# Fitting a minibinder to a DUF3168 domain-containing protein

A leucine on one of the target's loops is the landmark of this site, and the starting binder gathers aromatic, aliphatic and polar side chains around it. The target is a DUF3168 domain-containing protein, and the binder is an 84-residue miniprotein that meets it mainly through its strands.

Target sequence: MTFDEIRIAIESRMVAWDGVPVAYDGAPNGPSVDTAIANQEPWVRLTIQHGDSFVAGLGSEPCVRRPGLIMCQVFTKDNQGSRQAYQIADSLAAHLQFWRTGHLETLASSVQRVGPSEGNYQLNVTTPFRVG

Starting binder: NHHRRVRIQLTARLSDDLTVIMDFQAYGDWYVLSYLVLDNNGNPQFTFVPDFTDVESDDQLARLLRRARRRFLRRLRRFLRRRQ

Modelled complex:
Amino acid sequence: MTFDEIRIAIESRMVAWDGVPVAYDGAPNGPSVDTAIANQEPWVRLTIQHGDSFVAGLGSEPCVRRPGLIMCQVFTKDNQGSRQAYQIADSLAAHLQFWRTGHLETLASSVQRVGPSEGNYQLNVTTPFRVG
Amino acid sequence: NHHRRVRIQLTARLSDDLTVIMDFQAYGDWYVLSYLVLDNNGNPQFTFVPDFTDVESDDQLARLLRRARRRFLRRLRRFLRRRQ
Repeated sequence: MTFDEIRIAIESRMVAWDGVPVAYDGAPNGPSVDTAIANQEPWVRLTIQHGDSFVAGLGSEPCVRRPGLIMCQVFTKDNQGSRQAYQIADSLAAHLQFWRTGHLETLASSVQRVGPSEGNYQLNVTTPFRVG
Repeated sequence: NHHRRVRIQLTARLSDDLTVIMDFQAYGDWYVLSYLVLDNNGNPQFTFVPDFTDVESDDQLARLLRRARRRFLRRLRRFLRRRQ
């Protein structure tokens, strides 16, 4: 899979997620995310963190392995506790972990607590992937 | 049969404004290691995800993990110099 095919696979998976509005990397937030921000409602930012590519196999047809992370920053209203953020993180993990499409596979998601930040309560949900 | 399920996650402060998270998973024959450096707002600043291919023994895995840590530290030092 090419880097663009990886992007398409992951972003399409996120489009299929029945959760809160999602902002995609390098694009305008769009009306649903803008509305969520204005109303202090939950939203998520998706970014893809690529790792080092590795050549596997021998001969004239090498296989390239491409590891990385699916990063979801979960933003909820500050000063209301963390329950909503963790429920969203659980929903993301269930949707993204141990998922396979073609040559792309994911493992268990993890949560990093950021806490109060820039007027939001924030968690990060990271899901490792491998292609090839 | 060498099926394993191992998960190790460590968090450490690098500075007043940077935190590193190391995550290692072994699941079946798949090994994944990631180092993720976040600022205080949870934004990714630096990520290192080495490839673990064809791990055949515990000794080989240990060597790969030590090499990955050294590579991470070298790249981290380079990243920190660019921030100055």

All structures and outcomes here are computed predictions about the interface, not measurements. Each candidate is built on the best design so far and compared with it. Substitutions always refer to the binder.

## The binder's first strands and its loop

Put simply, Q9R is predicted to make this binder stick much less tightly. On strand 1, Q9 only grazes the target, whereas arginine hydrogen-bonds to the backbone of target V111 and rests against Q112. Binder W30 loses target F129, so accommodating the long, charged side chain may disturb the fit elsewhere.

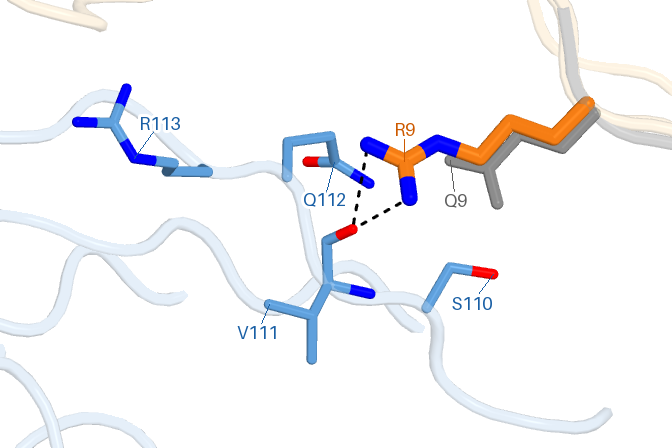
Q9R beside target S110, V111 and Q112, with the old side chain gray, the new one orange and target residues blue. Throughout, dashed lines are the polar contacts of just the one model drawn; the text counts only contacts that most of the models share.

Carrying Q25W/N41K/P44L, the binder forms a weaker predicted interaction. On strand 2, tryptophan replaces Q25's hydrogen bond to the target's A108 backbone with one to G68. In the loop, K41 gives up bonds to target S117, E118 and Q122, and L44 leaves target Q49 and M71. The whole pose shifts, so no substitution can be blamed alone.

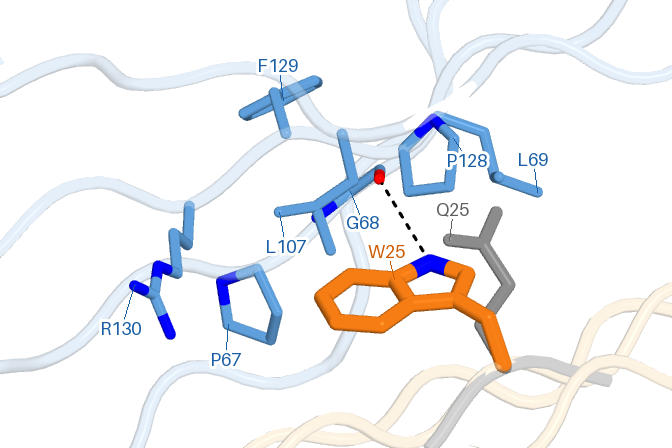
Q25W near target P67, G68 and L107, with the old binder laid onto the new pose.

R7H/N41H/D51L leaves a stronger binder in the prediction, and this becomes the best design so far. H7 hydrogen-bonds to target S110, which arginine only leaned on, and binder D23 also bonds to it. H41 keeps the loop's bonds to target S117 and Q122. On strand 4, L51 lies against target R65 and P67 where aspartate met F54, plausibly a good home for a nonpolar side chain. The credit is shared.

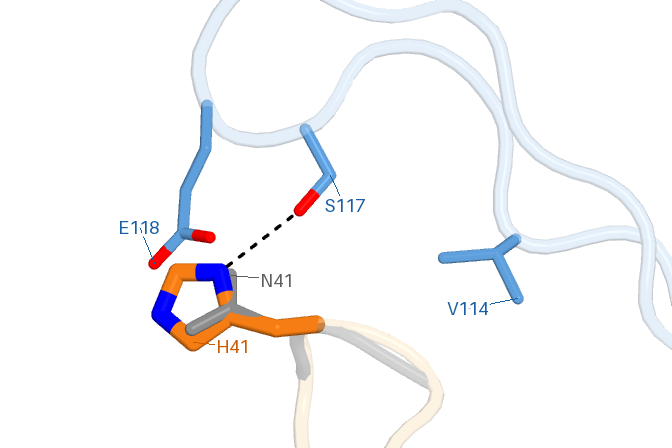
N41H beside target V114, S117 and E118.

## The middle of the sheet and the target's L107

Y27M is predicted to make the binder stick just as before and is not kept. Methionine covers target F98 and L107 as the strand 2 tyrosine does, suggesting that this greasy patch does not require a ring.

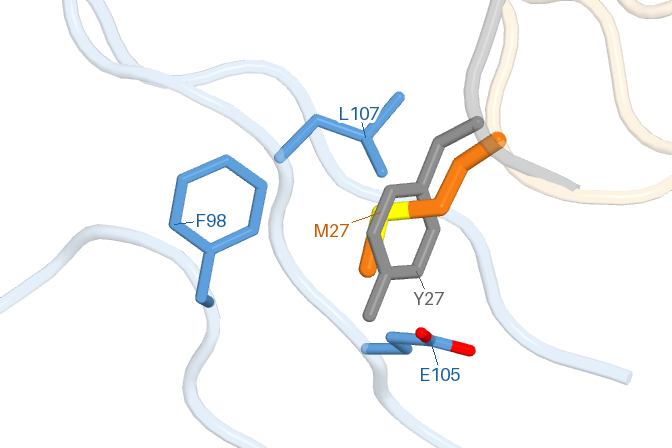
Y27M against target F98 and L107.

With S34G, the modelled interaction is much weaker. The small strand 3 serine sits against target L69, and glycine loses that contact. Glycine also tends to destabilize strands, which may add to the cost.

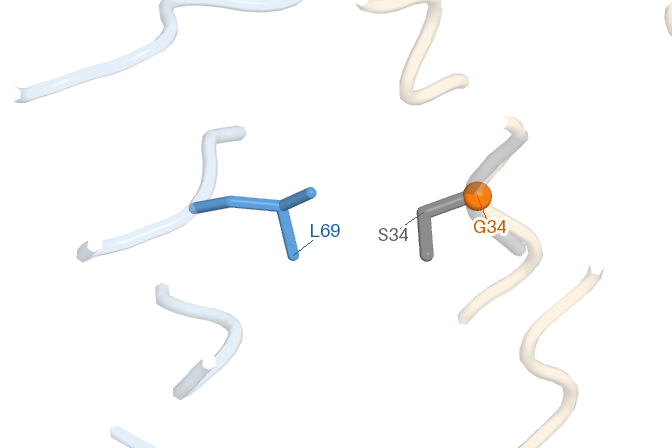
S34G opposite target L69.

R5V/Q9M/L36K leaves a much weaker predicted binder. Position 5 makes no steady contact either way, and M9 only brushes the target. On strand 3, L36 rests on target M71, while lysine also reaches L69 and hydrogen-bonds to T126. Placing a charge among those nonpolar side chains may be costly, but binder H7 also loses its bond to target S110.

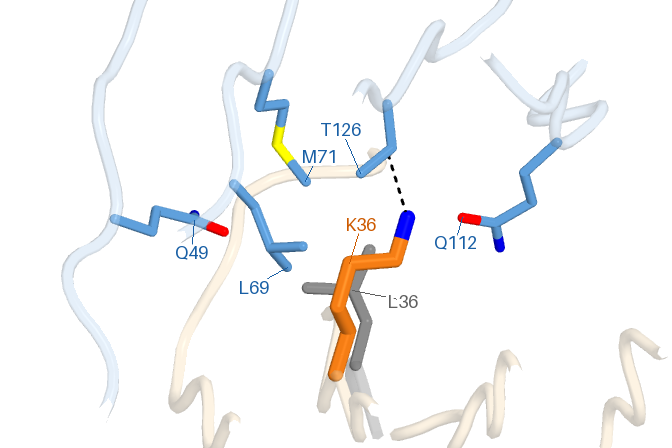
L36K among target L69, M71 and T126.

Q25S/N43G/R75N is expected to loosen binding greatly. Serine is too short to keep Q25's contacts with target L107 and A108, glycine drops the loop's hydrogen bond to target Q73, and asparagine ends a salt bridge from the helix to target D52. Any of these could matter.

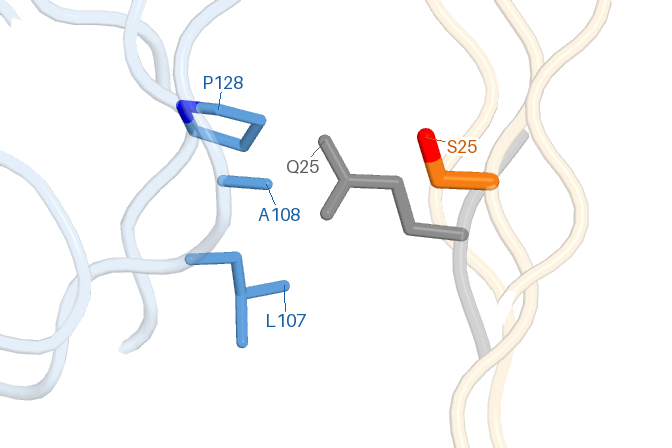
Q25S near target L107, A108 and P128.

Carrying R5N/Q25I/Y27L, the binder again has a much weaker computed interaction. Position 5 still has no steady partner. I25 touches target L107 and P128, but its side chain cannot hydrogen-bond to A108, and L27 keeps target L107 while losing F98. Nonpolar contact alone seems a poor replacement here.

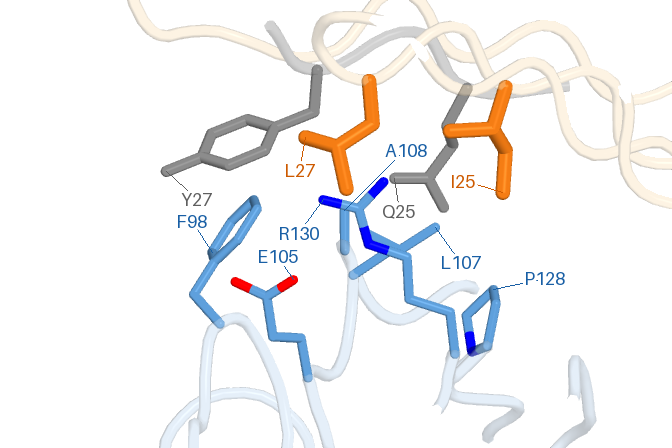
Q25I and Y27L around target F98, L107 and A108.

## The target's D52 loop and the surrounding rim

R71M leaves an equally good binder by prediction and is not kept. This helix position loses its salt bridge to target D52, but binder R75 also pairs with that aspartate and may suffice.

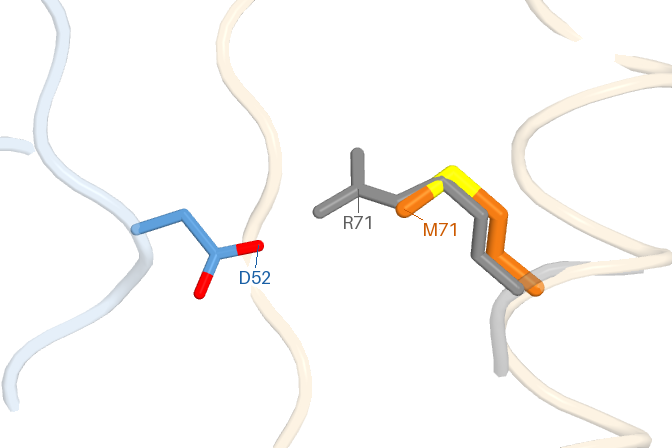
R71M near target D52.

Q9G/I21V/P50L is predicted to tighten binding and becomes the best design so far. G9 withdraws from the target, and V21 keeps isoleucine's contact with target Q112. On strand 4, L50 reaches target D52 and F54, where proline had no steady contact, and binder L51 gains a backbone hydrogen bond to D52. Removing proline may help the strand pair with the target, though that change is never tested alone.

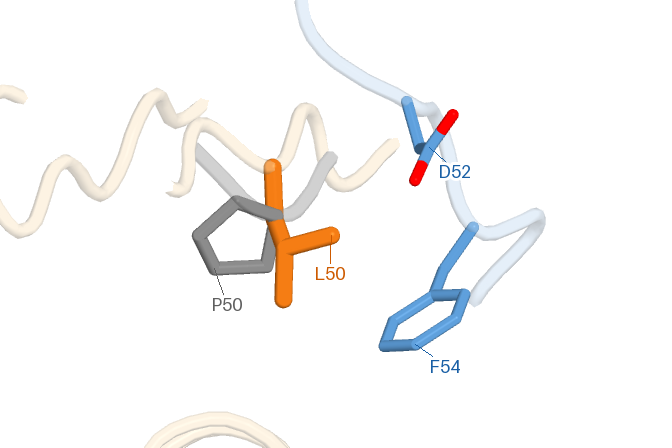
P50L beside target D52 and F54.

With L38Y, the predicted interaction matches that of the best design so far, so leucine stays. The strand 3 leucine only skims target M71 and N124, while tyrosine settles on Q112 and V114. Binder D29 loses a salt bridge to target R130, and the added surface brings no net gain.

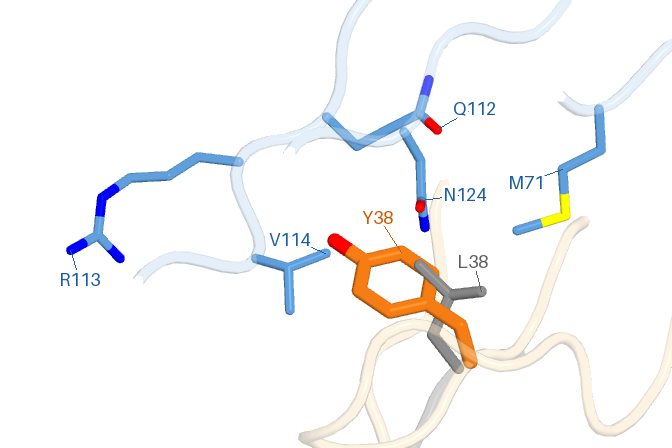
L38Y near target M71, Q112 and V114.

Y31A leaves a stronger predicted binder and is carried forward. Neither side chain at this strand 3 position steadily touches the target. Binder V32 regains target P128 and binder V49 regains target G51, while other contacts disappear, including L51's new backbone bond. The sheet may settle differently, but the contacts do not clearly explain the gain.

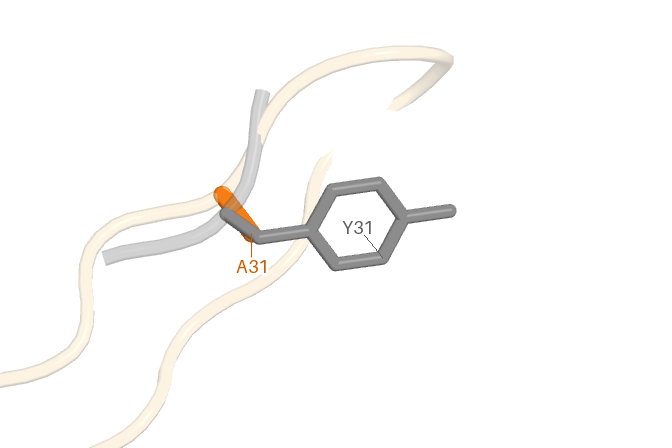
Y31A, with no target residue close enough to be drawn.

Y27E/T53Y/L64W is expected to leave binding about the same and is not kept. E27 holds target L107 but loses F98. On strand 4, Y53 adds target V55 to threonine's contact with R65, and on the helix, W64 adds target A56 to leucine's contact with F54. Gains and losses may cancel.

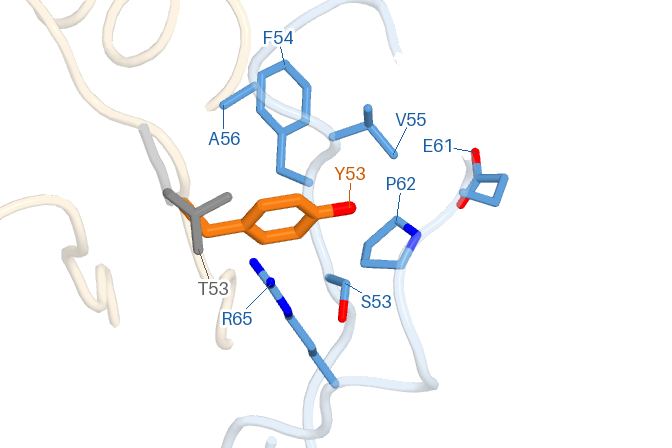
T53Y beside target V55 and R65.

## The binder's loop and strand 4

Carrying the reversion H41N, the binder has an unchanged predicted grip, so histidine stays. Both residues bond to target S117 and Q122, and asparagine adds a bond to E118. This suggests that the earlier gain from R7H/N41H/D51L owes more to positions 7 or 51.

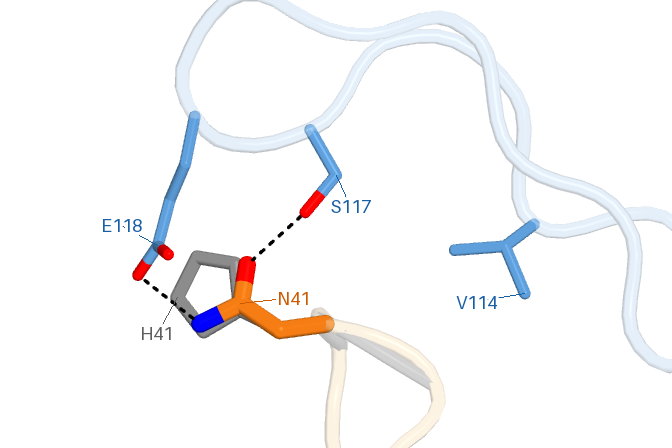
H41N beside target S117 and E118.

Q25L/L51Y/L64I leaves a much weaker binder in the model. Y51 keeps leucine's contacts and adds hydrogen bonds to target F54 and R130, while I64 stays on target F54 and adds A56. L25, however, loses target L107 and A108 and touches only P128. That loss is the likeliest cause, though it is not isolated.

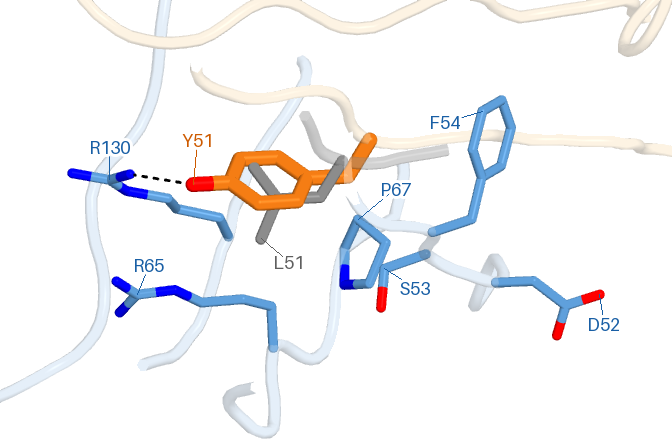
L51Y among target F54, R65, P67 and R130.

V49F is predicted to make the binder stick less tightly. Valine nestles against target G51, P67, G68 and L69, with its backbone hydrogen-bonded to D52. Phenylalanine shifts toward target Q49 and H50, losing P67, G68 and that bond. The ring is probably too large to let the backbones pair.

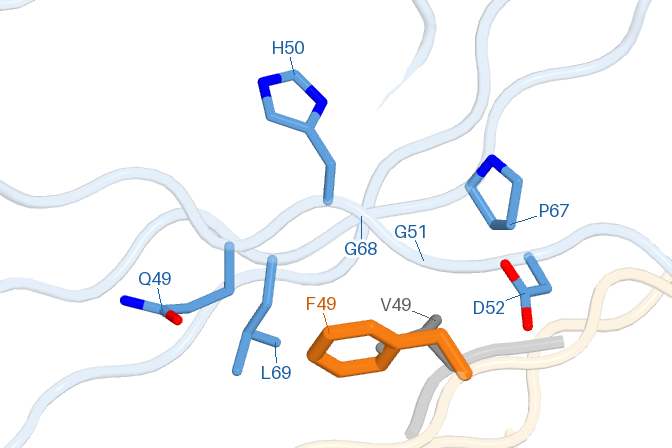
V49F near target H50, G51, P67 and L69.

With N40R, the computed interaction is about as strong as before, and asparagine stays. Either loop residue only grazes target V114 and S117, so the added charge apparently finds no partner.

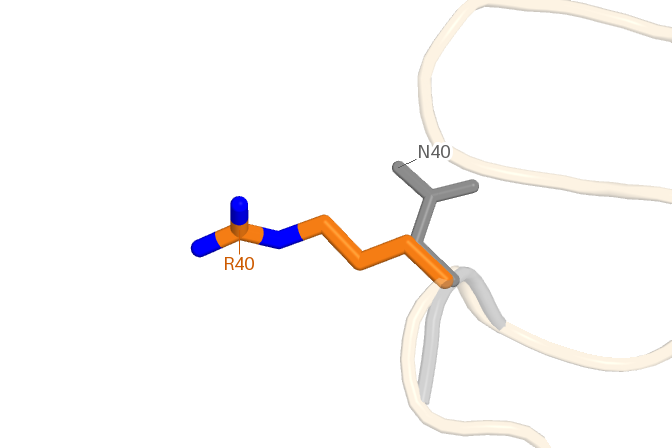
N40R, with no target residue near enough to be shown.

Q25Y/Y27E/S34D leaves a much weaker predicted binder. Y25 hydrogen-bonds to target S110 instead of A108, E27 hardly reaches target F98 and L107, and D34 puts a negative charge against target L69. Y27E is tolerated in an earlier combination, which points tentatively to positions 25 and 34.

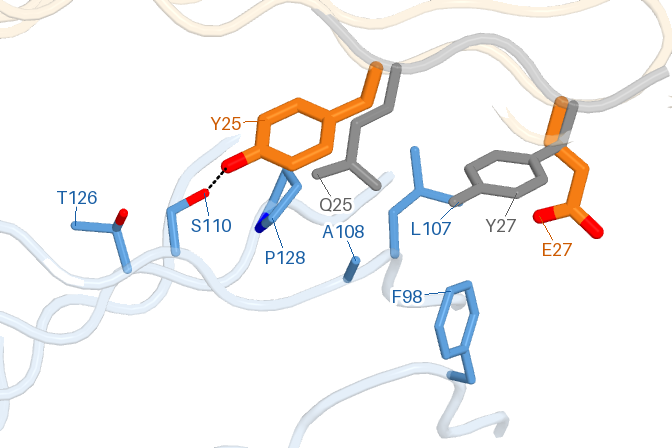
Q25Y and Y27E around target F98, L107 and S110.

## The whole interface

The best design overall carries R7H/Q9G/I21V/Y31A/N41H/P50L/D51L. It is predicted to bind much more strongly than the starting design, and its interface is modelled with confidence.

Final binder: NHHRRVHIGLTARLSDDLTVVMDFQAYGDWAVLSYLVLDNHGNPQFTFVLLFTDVESDDQLARLLRRARRRFLRRLRRFLRRRQ

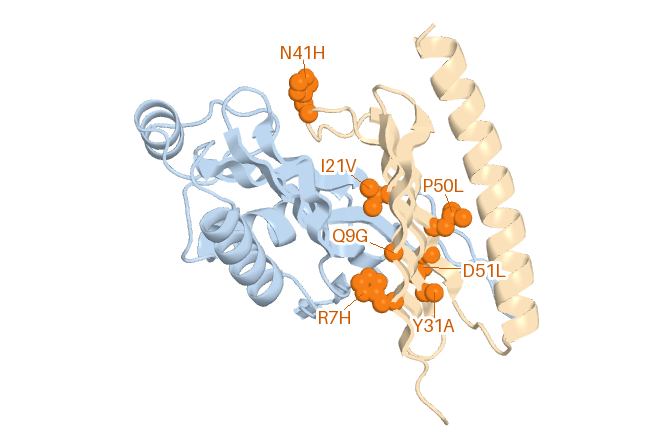
The final complex, with the target pale blue, the binder pale orange and the side chains that differ from the start as orange spheres.

Around target L107, the predictions favor glutamine at binder position 25, hydrogen-bonded to the target's A108 backbone. Every candidate that replaces it fares worse, although each has other substitutions too. Binder W30 and V32 supply nonpolar contact nearby, and either tyrosine or methionine serves at 27.

Against target P67 and L69, they favor compact side chains: serine at binder position 34 and valine at 49, whose backbone pairs with target D52. Leucines at 50 and 51, histidine at 7 facing target S110, and valine at 21 facing target Q112 all arrive in favorable combinations. Alanine is preferred to tyrosine at 31, apparently for indirect reasons.

In the binder's loop, histidine or asparagine at 41 bonds to target S117, while G42, N43 and P44 meet target Q73, N124, Q49 and M71. On the helix, R71 is dispensable with R75 present.

The predictions argue against arginine at binder position 9, glycine at 34 and a bulky ring at 49, and less certainly against charges at 34 or 36. Enlarging 38, 40, 53 or 64 brings no predicted benefit in the candidates tried.